# Designing a nanobody against a glucitol/sorbitol porter component IIA

A helical glutamate, met by both the framework and the binding loops of the starting nanobody, is the landmark of this site. The target is the PTS family glucitol/sorbitol porter component IIA from Lactobacillus, possibly a single domain of it.

Target sequence: MKWKAKILEVGKQAIDPRENIIIMFGNNATDELMNVSVIQEFDKDNSLDNFIFEKGDQVKINDHLYKALGAGRLVADDMKEMGHVTLVFIDQVPEQLMKNAIYLQKSDEETIPNFKVNDEIEYIHGEELN

Starting nanobody: QVQLAESGGGLVQPGGSLRLSCSASGGISNLLMVGWYRQAPGKQRELVASIYIEVPDRTNYADSVKGRFTISRDNVEKRVYLEMNNLKPEDTAVYYCNAVKRLDEYWGQGTQVTVSS

Modelled complex:
């Protein structure tokens, strides 16, 4: 199963290349949340009612595929209700997971994504694509 | 449904310090973001500082208060603080606590801060 979104807006303080965290949020975020978030909009026909995401799933950002090392217990609910998830880019999972975070494998030599308006993100549950 | 209560405002001389406190009914652990706004007479309400609750190191400050003000949270997840140092007359305003829970926004009643000789 796949859920695809287009990036509508990138908050002025959403991305800091010295950090490893990007907050994703739906188009109904408050102004202050929009300032610190990357705003994603799913297609109207791309229902989030069955959204599920767990360890071993994948996130595709443009042409880059990331494997999920873990996912917090509230990710599915927050995505369904607010289009919200926190992306954490790391090479090793912490002992305790943030409730609303997806932990994506990234080597220390790689930079975090520098999202642009009209970029695409896909959340992929199940077997790897082809 | 979230009730916010501010405290710690008052009259202080230039160069002085104050600590504002915001408490939320039910605590802060279920909130997404807590912030401080201020409004001086005849001016628009402006953001002073904010903190994203799940990632405490994610904080924002207005340029006019950077290096002088610090937003933080207590270790029992009941309160958010604004430490205000080196206060100036232009910091005089009513300071409001703001909280975001899910898609809803909540405001406190405000606390007066007056910086005057």
């Amino acid at each position: 199963m796949k859920w695809k979104a287009k990036i509508l807006e990138v908050g002025k303080q959403a991305i800091d290349p010295r950090e490893n965290i990007i907050i994703m949020f739906g188009n109904n975020a408050t102004d202050e949340l929009m300032n610190v978030s990357v705003i994603q909009e799913f297609d109207k026909d791309n229902s989030l009612d069955n959204f599920i995401f767990e360890k071993g799933d994948q996130v595709k950002i443009n042409d880059h595929l990331y494997k999920a090392l873990g996912a917090g217990r509230l990710v599915a609910d927050d995505m369904k209700e607010m289009g919200h998830v926190t992306l954490v880019f790391i090479d090793q999972v912490p002992e305790q997971l943030m409730k609303n975070a997806i932990y994506l494998q990234k080597s220390d030599e790689e930079t975090i994504p520098n999202f642009k308006v009209n970029d695409e993100i896909e959340y992929i549950h199940g077997e790897e694509l082809n | 449904q979230v009730q916010l209560a501010e405290s710690g405002g008052g009259l202080v001389q230039p160069g002085g310090s104050l600590r504002l406190s915001c408490s939320a009914s039910g605590g802060i652990s279920n909130l997404l973001m807590v912030g401080w706004y201020r409004q001086a007479p005849g001016k628009q309400r402006e953001l002073v500082a904010s903190i994203y609750i799940e990632v405490p190191d994610r904080t924002n400050y207005a340029d006019s208060v950077k290096g002088r003000f610090t937003i933080s949270r207590d270790n029992v997840e009941k309160r958010v603080y604004l430490e205000m140092n080196n206060l100036k007359p232009e910091d005089t305003a009513v300071y409001y606590c703001n909280a975001v829970k899910r898609l809803d926004e909540y405001w406190g009643q405000g606390t007066q801060v007056t910086v005057s000789s």

All structures and all gains or losses in binding described here come from computation, with no experimental confirmation. Residues are numbered sequentially along each chain, without antibody-specific numbering.

The target's Glu32 initially accepts hydrogen bonds from the nanobody's Ser50 and Asn60. Nearby, CDR1 covers the target's Phe25, Leu33 and Met82, CDR2 reaches Glu19, Ile21 and Ile23, and CDR3 meets Thr30 and Glu81. Each candidate is compared with the parent sequence, the best design up to that point, and every mutation is in the nanobody.

## 1. Y52K and R102W

This candidate underperforms in silico by a wide margin. In the parent, CDR2's Tyr52 rests against the target's Ile23 and Leu33 and hydrogen-bonds to His84 and Asn100. CDR3's Arg102 forms a salt bridge with the target's Glu81 and lies against Met82. The candidate cannot be placed reliably. Burying a lysine or losing the salt bridge could each be costly, and the pair does not separate these effects.

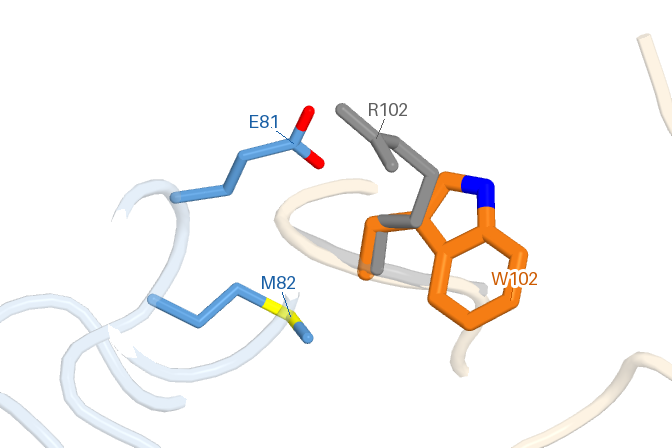
R102W near the target's Glu81 and Met82, with the variant laid onto the parent's pose (old side chain gray, new one orange, target residues blue). In every panel, a dashed line is a polar contact in that particular model; only those that persist from model to model count as bonds in the text.

## 2. L32Y and V55I

Together, these mutations are predicted to be deleterious. CDR1's Leu32 sits against the target's Phe25 and Met82. Tyrosine keeps Met82, touches His84 and hydrogen-bonds to Asp78, but leaves Phe25. In CDR2, isoleucine extends Val55's contacts with the target's Ile21 and Met98 to include Ile23 and Thr86. The added contacts bring no net benefit, perhaps because Phe25 loses its partner.

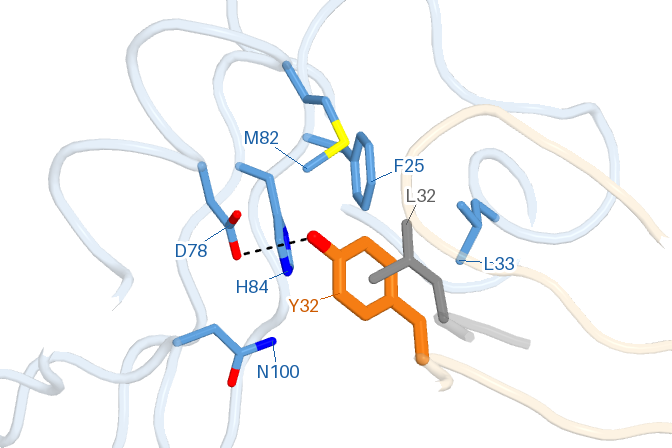
L32Y with the target's Phe25, Asp78, Met82 and His84.

## 3. L32V and V100P

The prediction for this pair is strongly deleterious, and no dependable complex emerges. Valine is shorter than Leu32 and may not span the target's Phe25 and Met82. Proline replaces CDR3's Val100, which touches the target's Thr30. It restricts the backbone and removes an amide hydrogen, so it could distort the base of the loop.

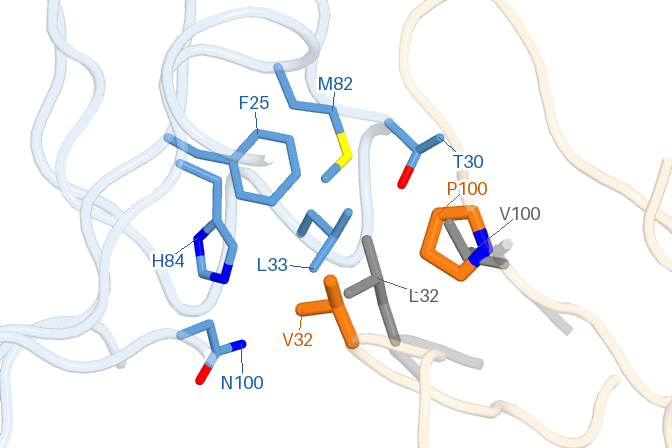
L32V and V100P with the target's Phe25, Thr30 and Met82.

## 4. E54R

On its own, E54R greatly underperforms in silico. CDR2's Glu54 only grazes the target's Met98, Lys99 and Asn100, yet the arginine candidate has no well-defined binding position. Such faint contacts do not explain so large a loss. One possibility is that reversing the charge creates repulsion with Lys99.

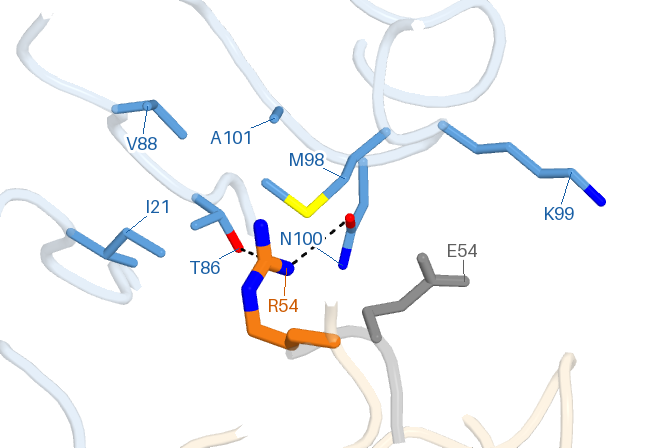
E54R beside the target's Met98, Lys99 and Asn100.

## 5. V55E and R102L

A strongly deleterious effect is predicted for this combination, whose placement on the target is uncertain. Glutamate brings a charge to where Val55 meets the target's nonpolar Ile21 and Met98. Leucine removes the charge with which Arg102 engages the target's Glu81. Either mismatch could account for the result.

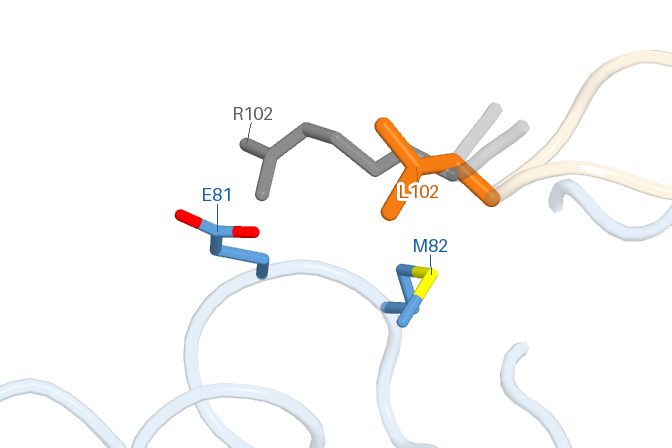
R102L near the target's Glu81 and Met82.

## 6. Y52S and L103E

The candidate underperforms the parent in silico and lacks a trustworthy pose. Serine offers little of the nonpolar surface that Tyr52 presents to the target's Ile23 and Leu33. CDR3's Leu103 touches the target's Asn28 and Met82, and a glutamate there would probably be a poor partner for methionine, especially with the acidic Glu81 close by.

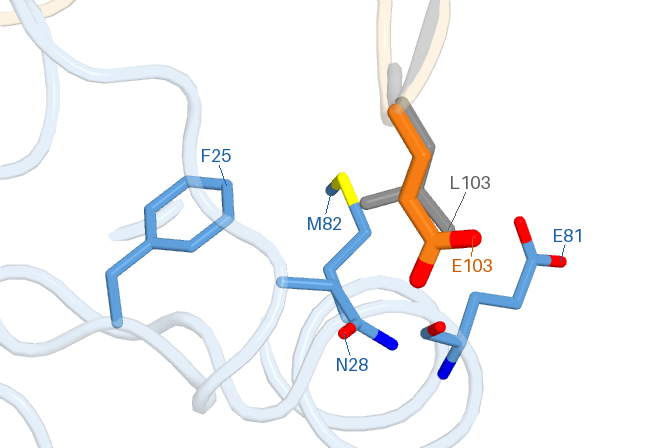
L103E with the target's Asn28, Glu81 and Met82.

## 7. S50Y and R102S

These two mutations are jointly predicted to be deleterious. In CDR2, tyrosine trades Ser50's hydrogen bond to the target's Glu32 for contact with Val36. Ser102 has no salt bridge to the target's Glu81 and merely brushes Phe25 and Met82. The nanobody's Val55 also slips away from the target's Ile21. The new contact apparently cannot offset these losses.

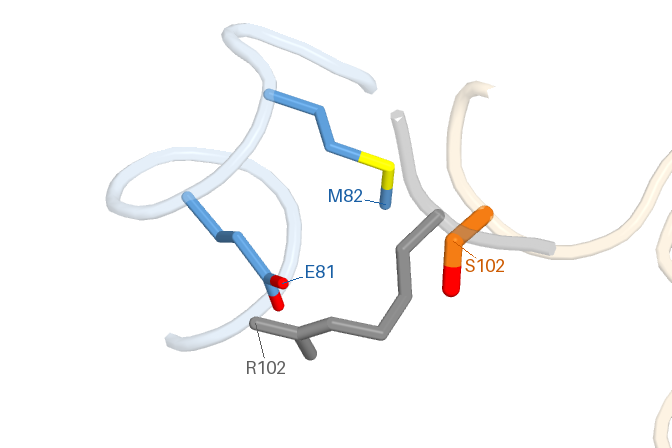
R102S near the target's Glu81 and Met82.

## 8. Y52W and L103Y

In silico, this candidate underperforms severely and finds no convincing orientation. Tryptophan is larger than Tyr52 and lacks its hydroxyl, while tyrosine adds a rigid ring where Leu103 meets the target's Asn28 and Met82. Crowding at either position is plausible. The parent is still the starting sequence.

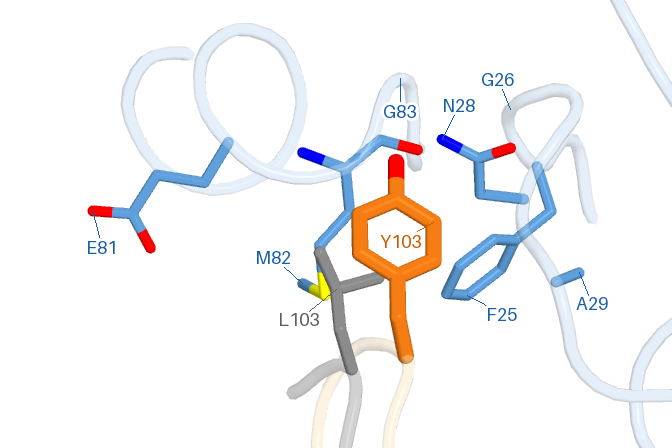
L103Y with the target's Phe25, Asn28 and Met82.

## 9. L32N

This single mutation is predicted to be deleterious. Asparagine gives up leucine's close fit with the target's Phe25 and Met82, making only faint contact with Phe25, Leu33 and His84. Elsewhere, the nanobody's Glu54 gains a hydrogen bond to the target's Asn100, and Val55 loses Met98. Since asparagine is close to leucine in size, its polarity is a likely cause.

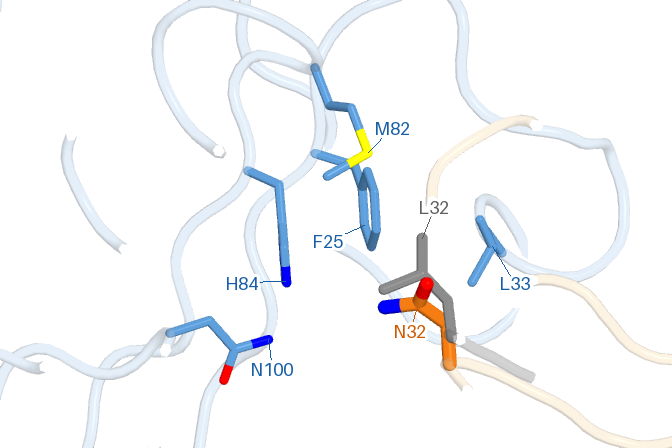
L32N with the target's Phe25, Leu33, Met82 and His84.

## 10. D57T

D57T outperforms the parent in silico by a large margin and is carried forward. CDR2's Asp57 has no persistent target contact, and threonine only skims the target's Glu19. Meanwhile, the nanobody's Leu32 shifts from the target's Met82 to Leu33, and Val55 loses Met98. These contacts hardly explain the gain. Removing a negative charge near Glu19 may relieve repulsion, or threonine may better support the loop's shape.

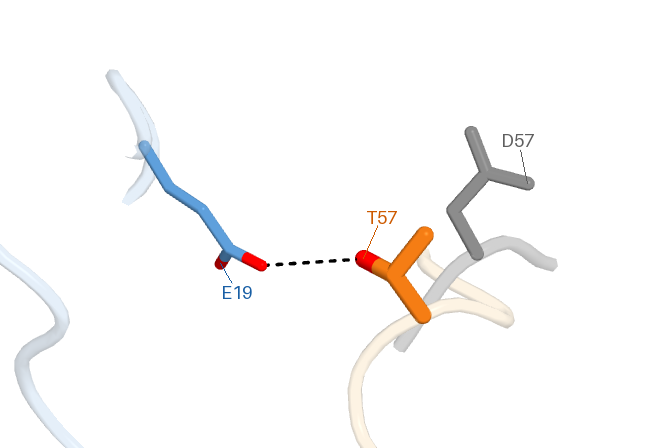
D57T beside the target's Glu19.

## 11. V100Q and E105Q

This CDR3 pair is predicted to be beneficial and joins D57T in the parent sequence. Gln100 keeps valine's contact with the target's Thr30, adds a hydrogen bond to it and reaches Leu33. Gln105 lightly touches Thr30, whereas Glu105 has no stable partner.

Contacts around the target's Glu32 also rearrange. The framework's Tyr37 gains a hydrogen bond to it and Asn60 gains one to its backbone, while Ser50's is lost. The nanobody's Asn60 leaves the target's Gln13, and Leu32 returns from Leu33 to Met82. Glutamine's reach and the removal of another negative charge may both help.

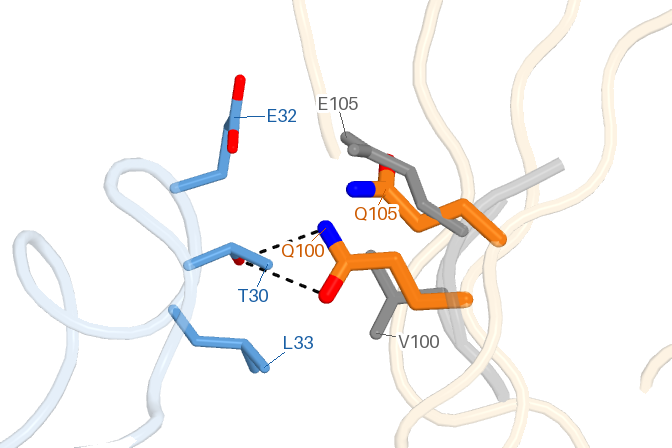
V100Q and E105Q with the target's Thr30, Glu32 and Leu33.

## 12. T57H

Histidine at position 57 underperforms threonine in silico. In the current parent, Thr57 hydrogen-bonds to the target's Glu19, and His57 does the same. The contacts therefore leave the difference unexplained, although a compact, branched side chain may suit CDR2 better than a ring.

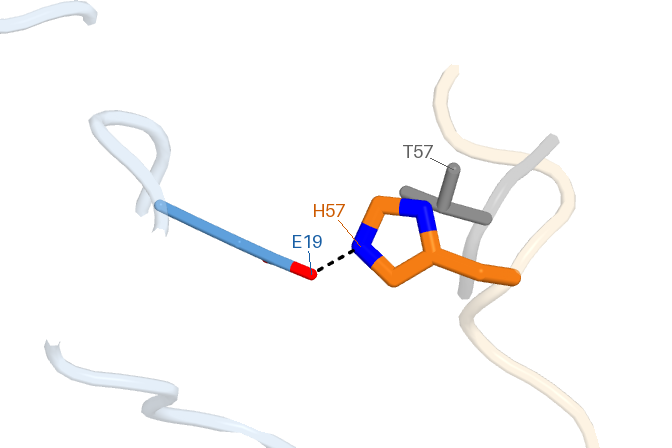
T57H beside the target's Glu19.

## 13. R58I and Q100N

The predicted effect of this pair is deleterious. Isoleucine retains the contacts of CDR2's Arg58 with the target's Ile23 and Val36, but forfeits the salt bridge to Glu19 and the hydrogen bond to Ile21's backbone. Asparagine, one methylene shorter than Gln100, loses the hydrogen bond to the target's Thr30 and scarcely reaches Thr30 or Leu33. The nanobody's Gln105 settles against Thr30, but Asn60 loses the target's Asn35 and Glu32 backbone. Both mutations remove polar interactions, so either may be responsible.

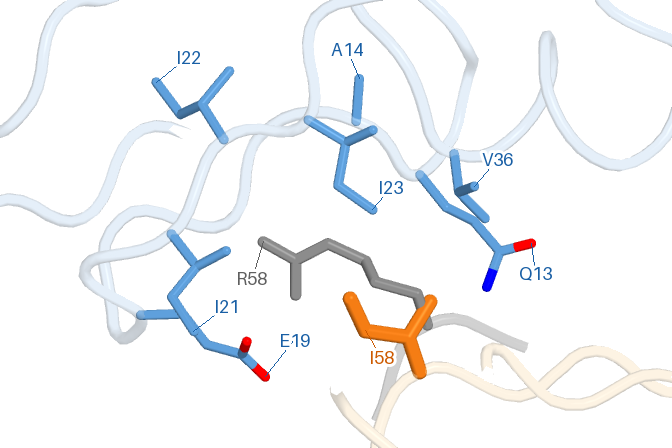
R58I with the target's Glu19, Ile21, Ile23 and Val36.

## 14. M33I

M33I underperforms the parent in silico. Both methionine and isoleucine at this CDR1 position lie against the target's Glu32 and Leu33, so the contacts offer no explanation. Methionine's flexible, unbranched chain may simply fit the helix surface better.

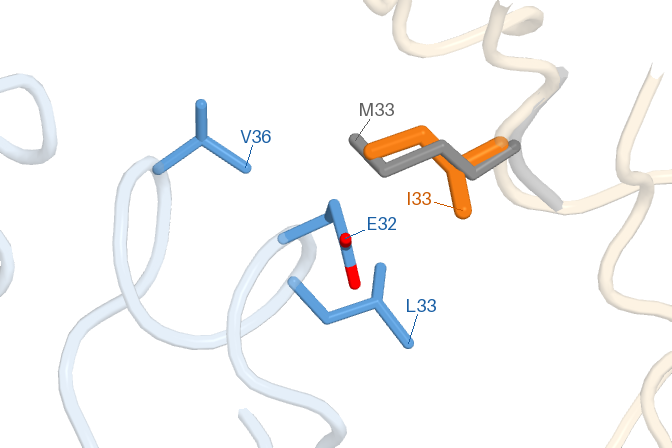
M33I with the target's Glu32, Leu33 and Val36.

## 15. Y52V and R58K

Predicted to be beneficial, these mutations both enter the parent sequence. Val52 keeps the target's Ile23 but gives up Leu33 and the hydrogen bonds to His84 and Asn100. Lys58 preserves the Glu19 salt bridge and the contacts with Ile23 and Val36, while its backbone hydrogen-bond partner on the target changes from Ile21 to Ala14.

Tyr52's hydrogen bonds are thus dispensable in this setting. A compact nonpolar residue may suit position 52, which would fit the earlier losses with lysine, serine and tryptophan. Each of these substitutions has a companion mutation, however, so the credit cannot be assigned.

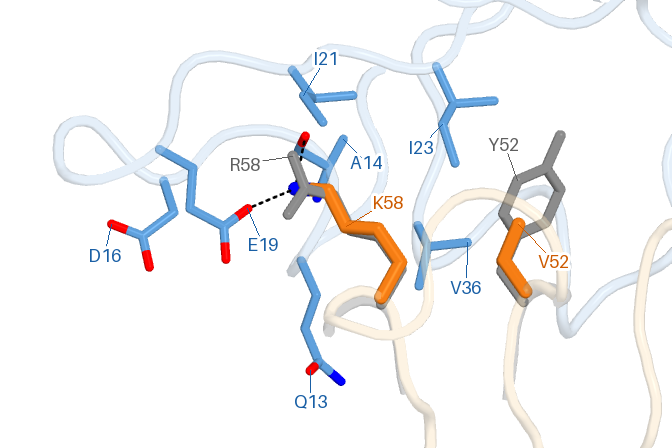
R58K and Y52V with the target's Ala14, Glu19, Ile21, Ile23 and Val36.

## 16. Q100Y and R102L

This combination is predicted to be strongly deleterious. Tyr100 retains glutamine's interactions with the target's Thr30 and Leu33 and adds contact with Glu32. Leu102 keeps Met82 but loses the salt bridges that Arg102 now makes with the target's Asp78 and Glu81.

Elsewhere, the nanobody's Glu54 gains the target's Met98 and Asn100, and Lys58 bonds to Gln13's backbone, while Ser29 loses Lys99 and Leu32 loses Met82. The missing salt bridges are the likeliest cause, though tyrosine's bulk may contribute.

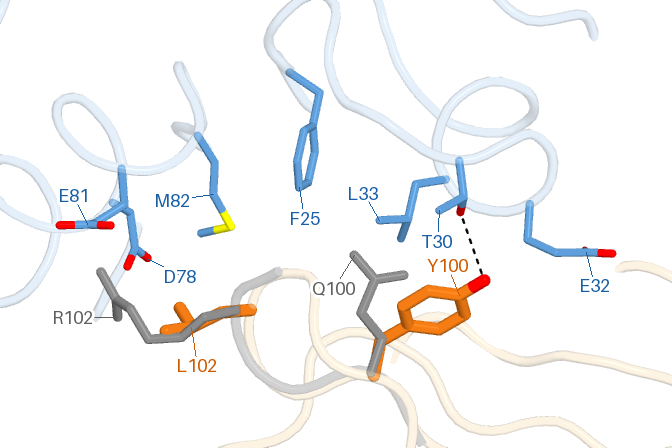
Q100Y and R102L with the target's Thr30, Glu32, Leu33, Asp78, Glu81 and Met82.

## What the predictions favor

Candidate 15 is the best overall. It carries Y52V, D57T, R58K, V100Q and E105Q, has a confidently modelled interface, and far outperforms the starting nanobody in silico.

Final sequence: QVQLAESGGGLVQPGGSLRLSCSASGGISNLLMVGWYRQAPGKQRELVASIVIEVPTKTNYADSVKGRFTISRDNVEKRVYLEMNNLKPEDTAVYYCNAQKRLDQYWGQGTQVTVSS

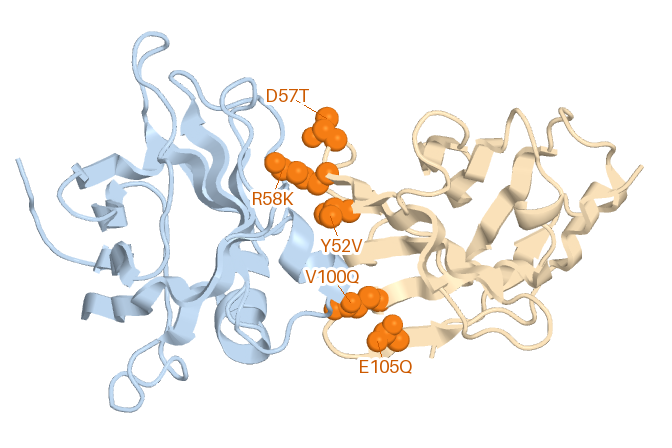
The final complex, with the target pale blue, the nanobody pale orange and the side chains that differ from the start shown as orange spheres.

The predictions favor positive charges facing the target's acidic patches: Arg102 against Asp78 and Glu81, and Lys58 against Glu19, with a small, neutral threonine next to it at position 57. Every candidate lacking Arg102 underperforms, although that residue is never changed alone.

The target's nonpolar surface appears to suit aliphatic side chains of moderate size. The nanobody's Leu32 covers Phe25 and Met82, Leu103 also meets Met82, Met33 lies against Leu33, and Val52 and Val55 cover Ile23 and Ile21 between them. Polar contacts complete the modelled interface, with the nanobody's Gln100 bonding to the target's Thr30, Tyr37 and Asn60 to Glu32, and Ser29 and Asn30 to Lys99.

Single mutations argue against asparagine at nanobody position 32, isoleucine at 33, arginine at 54, and aspartate or histidine at 57. More tentatively, the paired mutations advise against burying charges in the nonpolar patches, introducing larger aromatic side chains, or giving up the salt bridges at positions 58 and 102.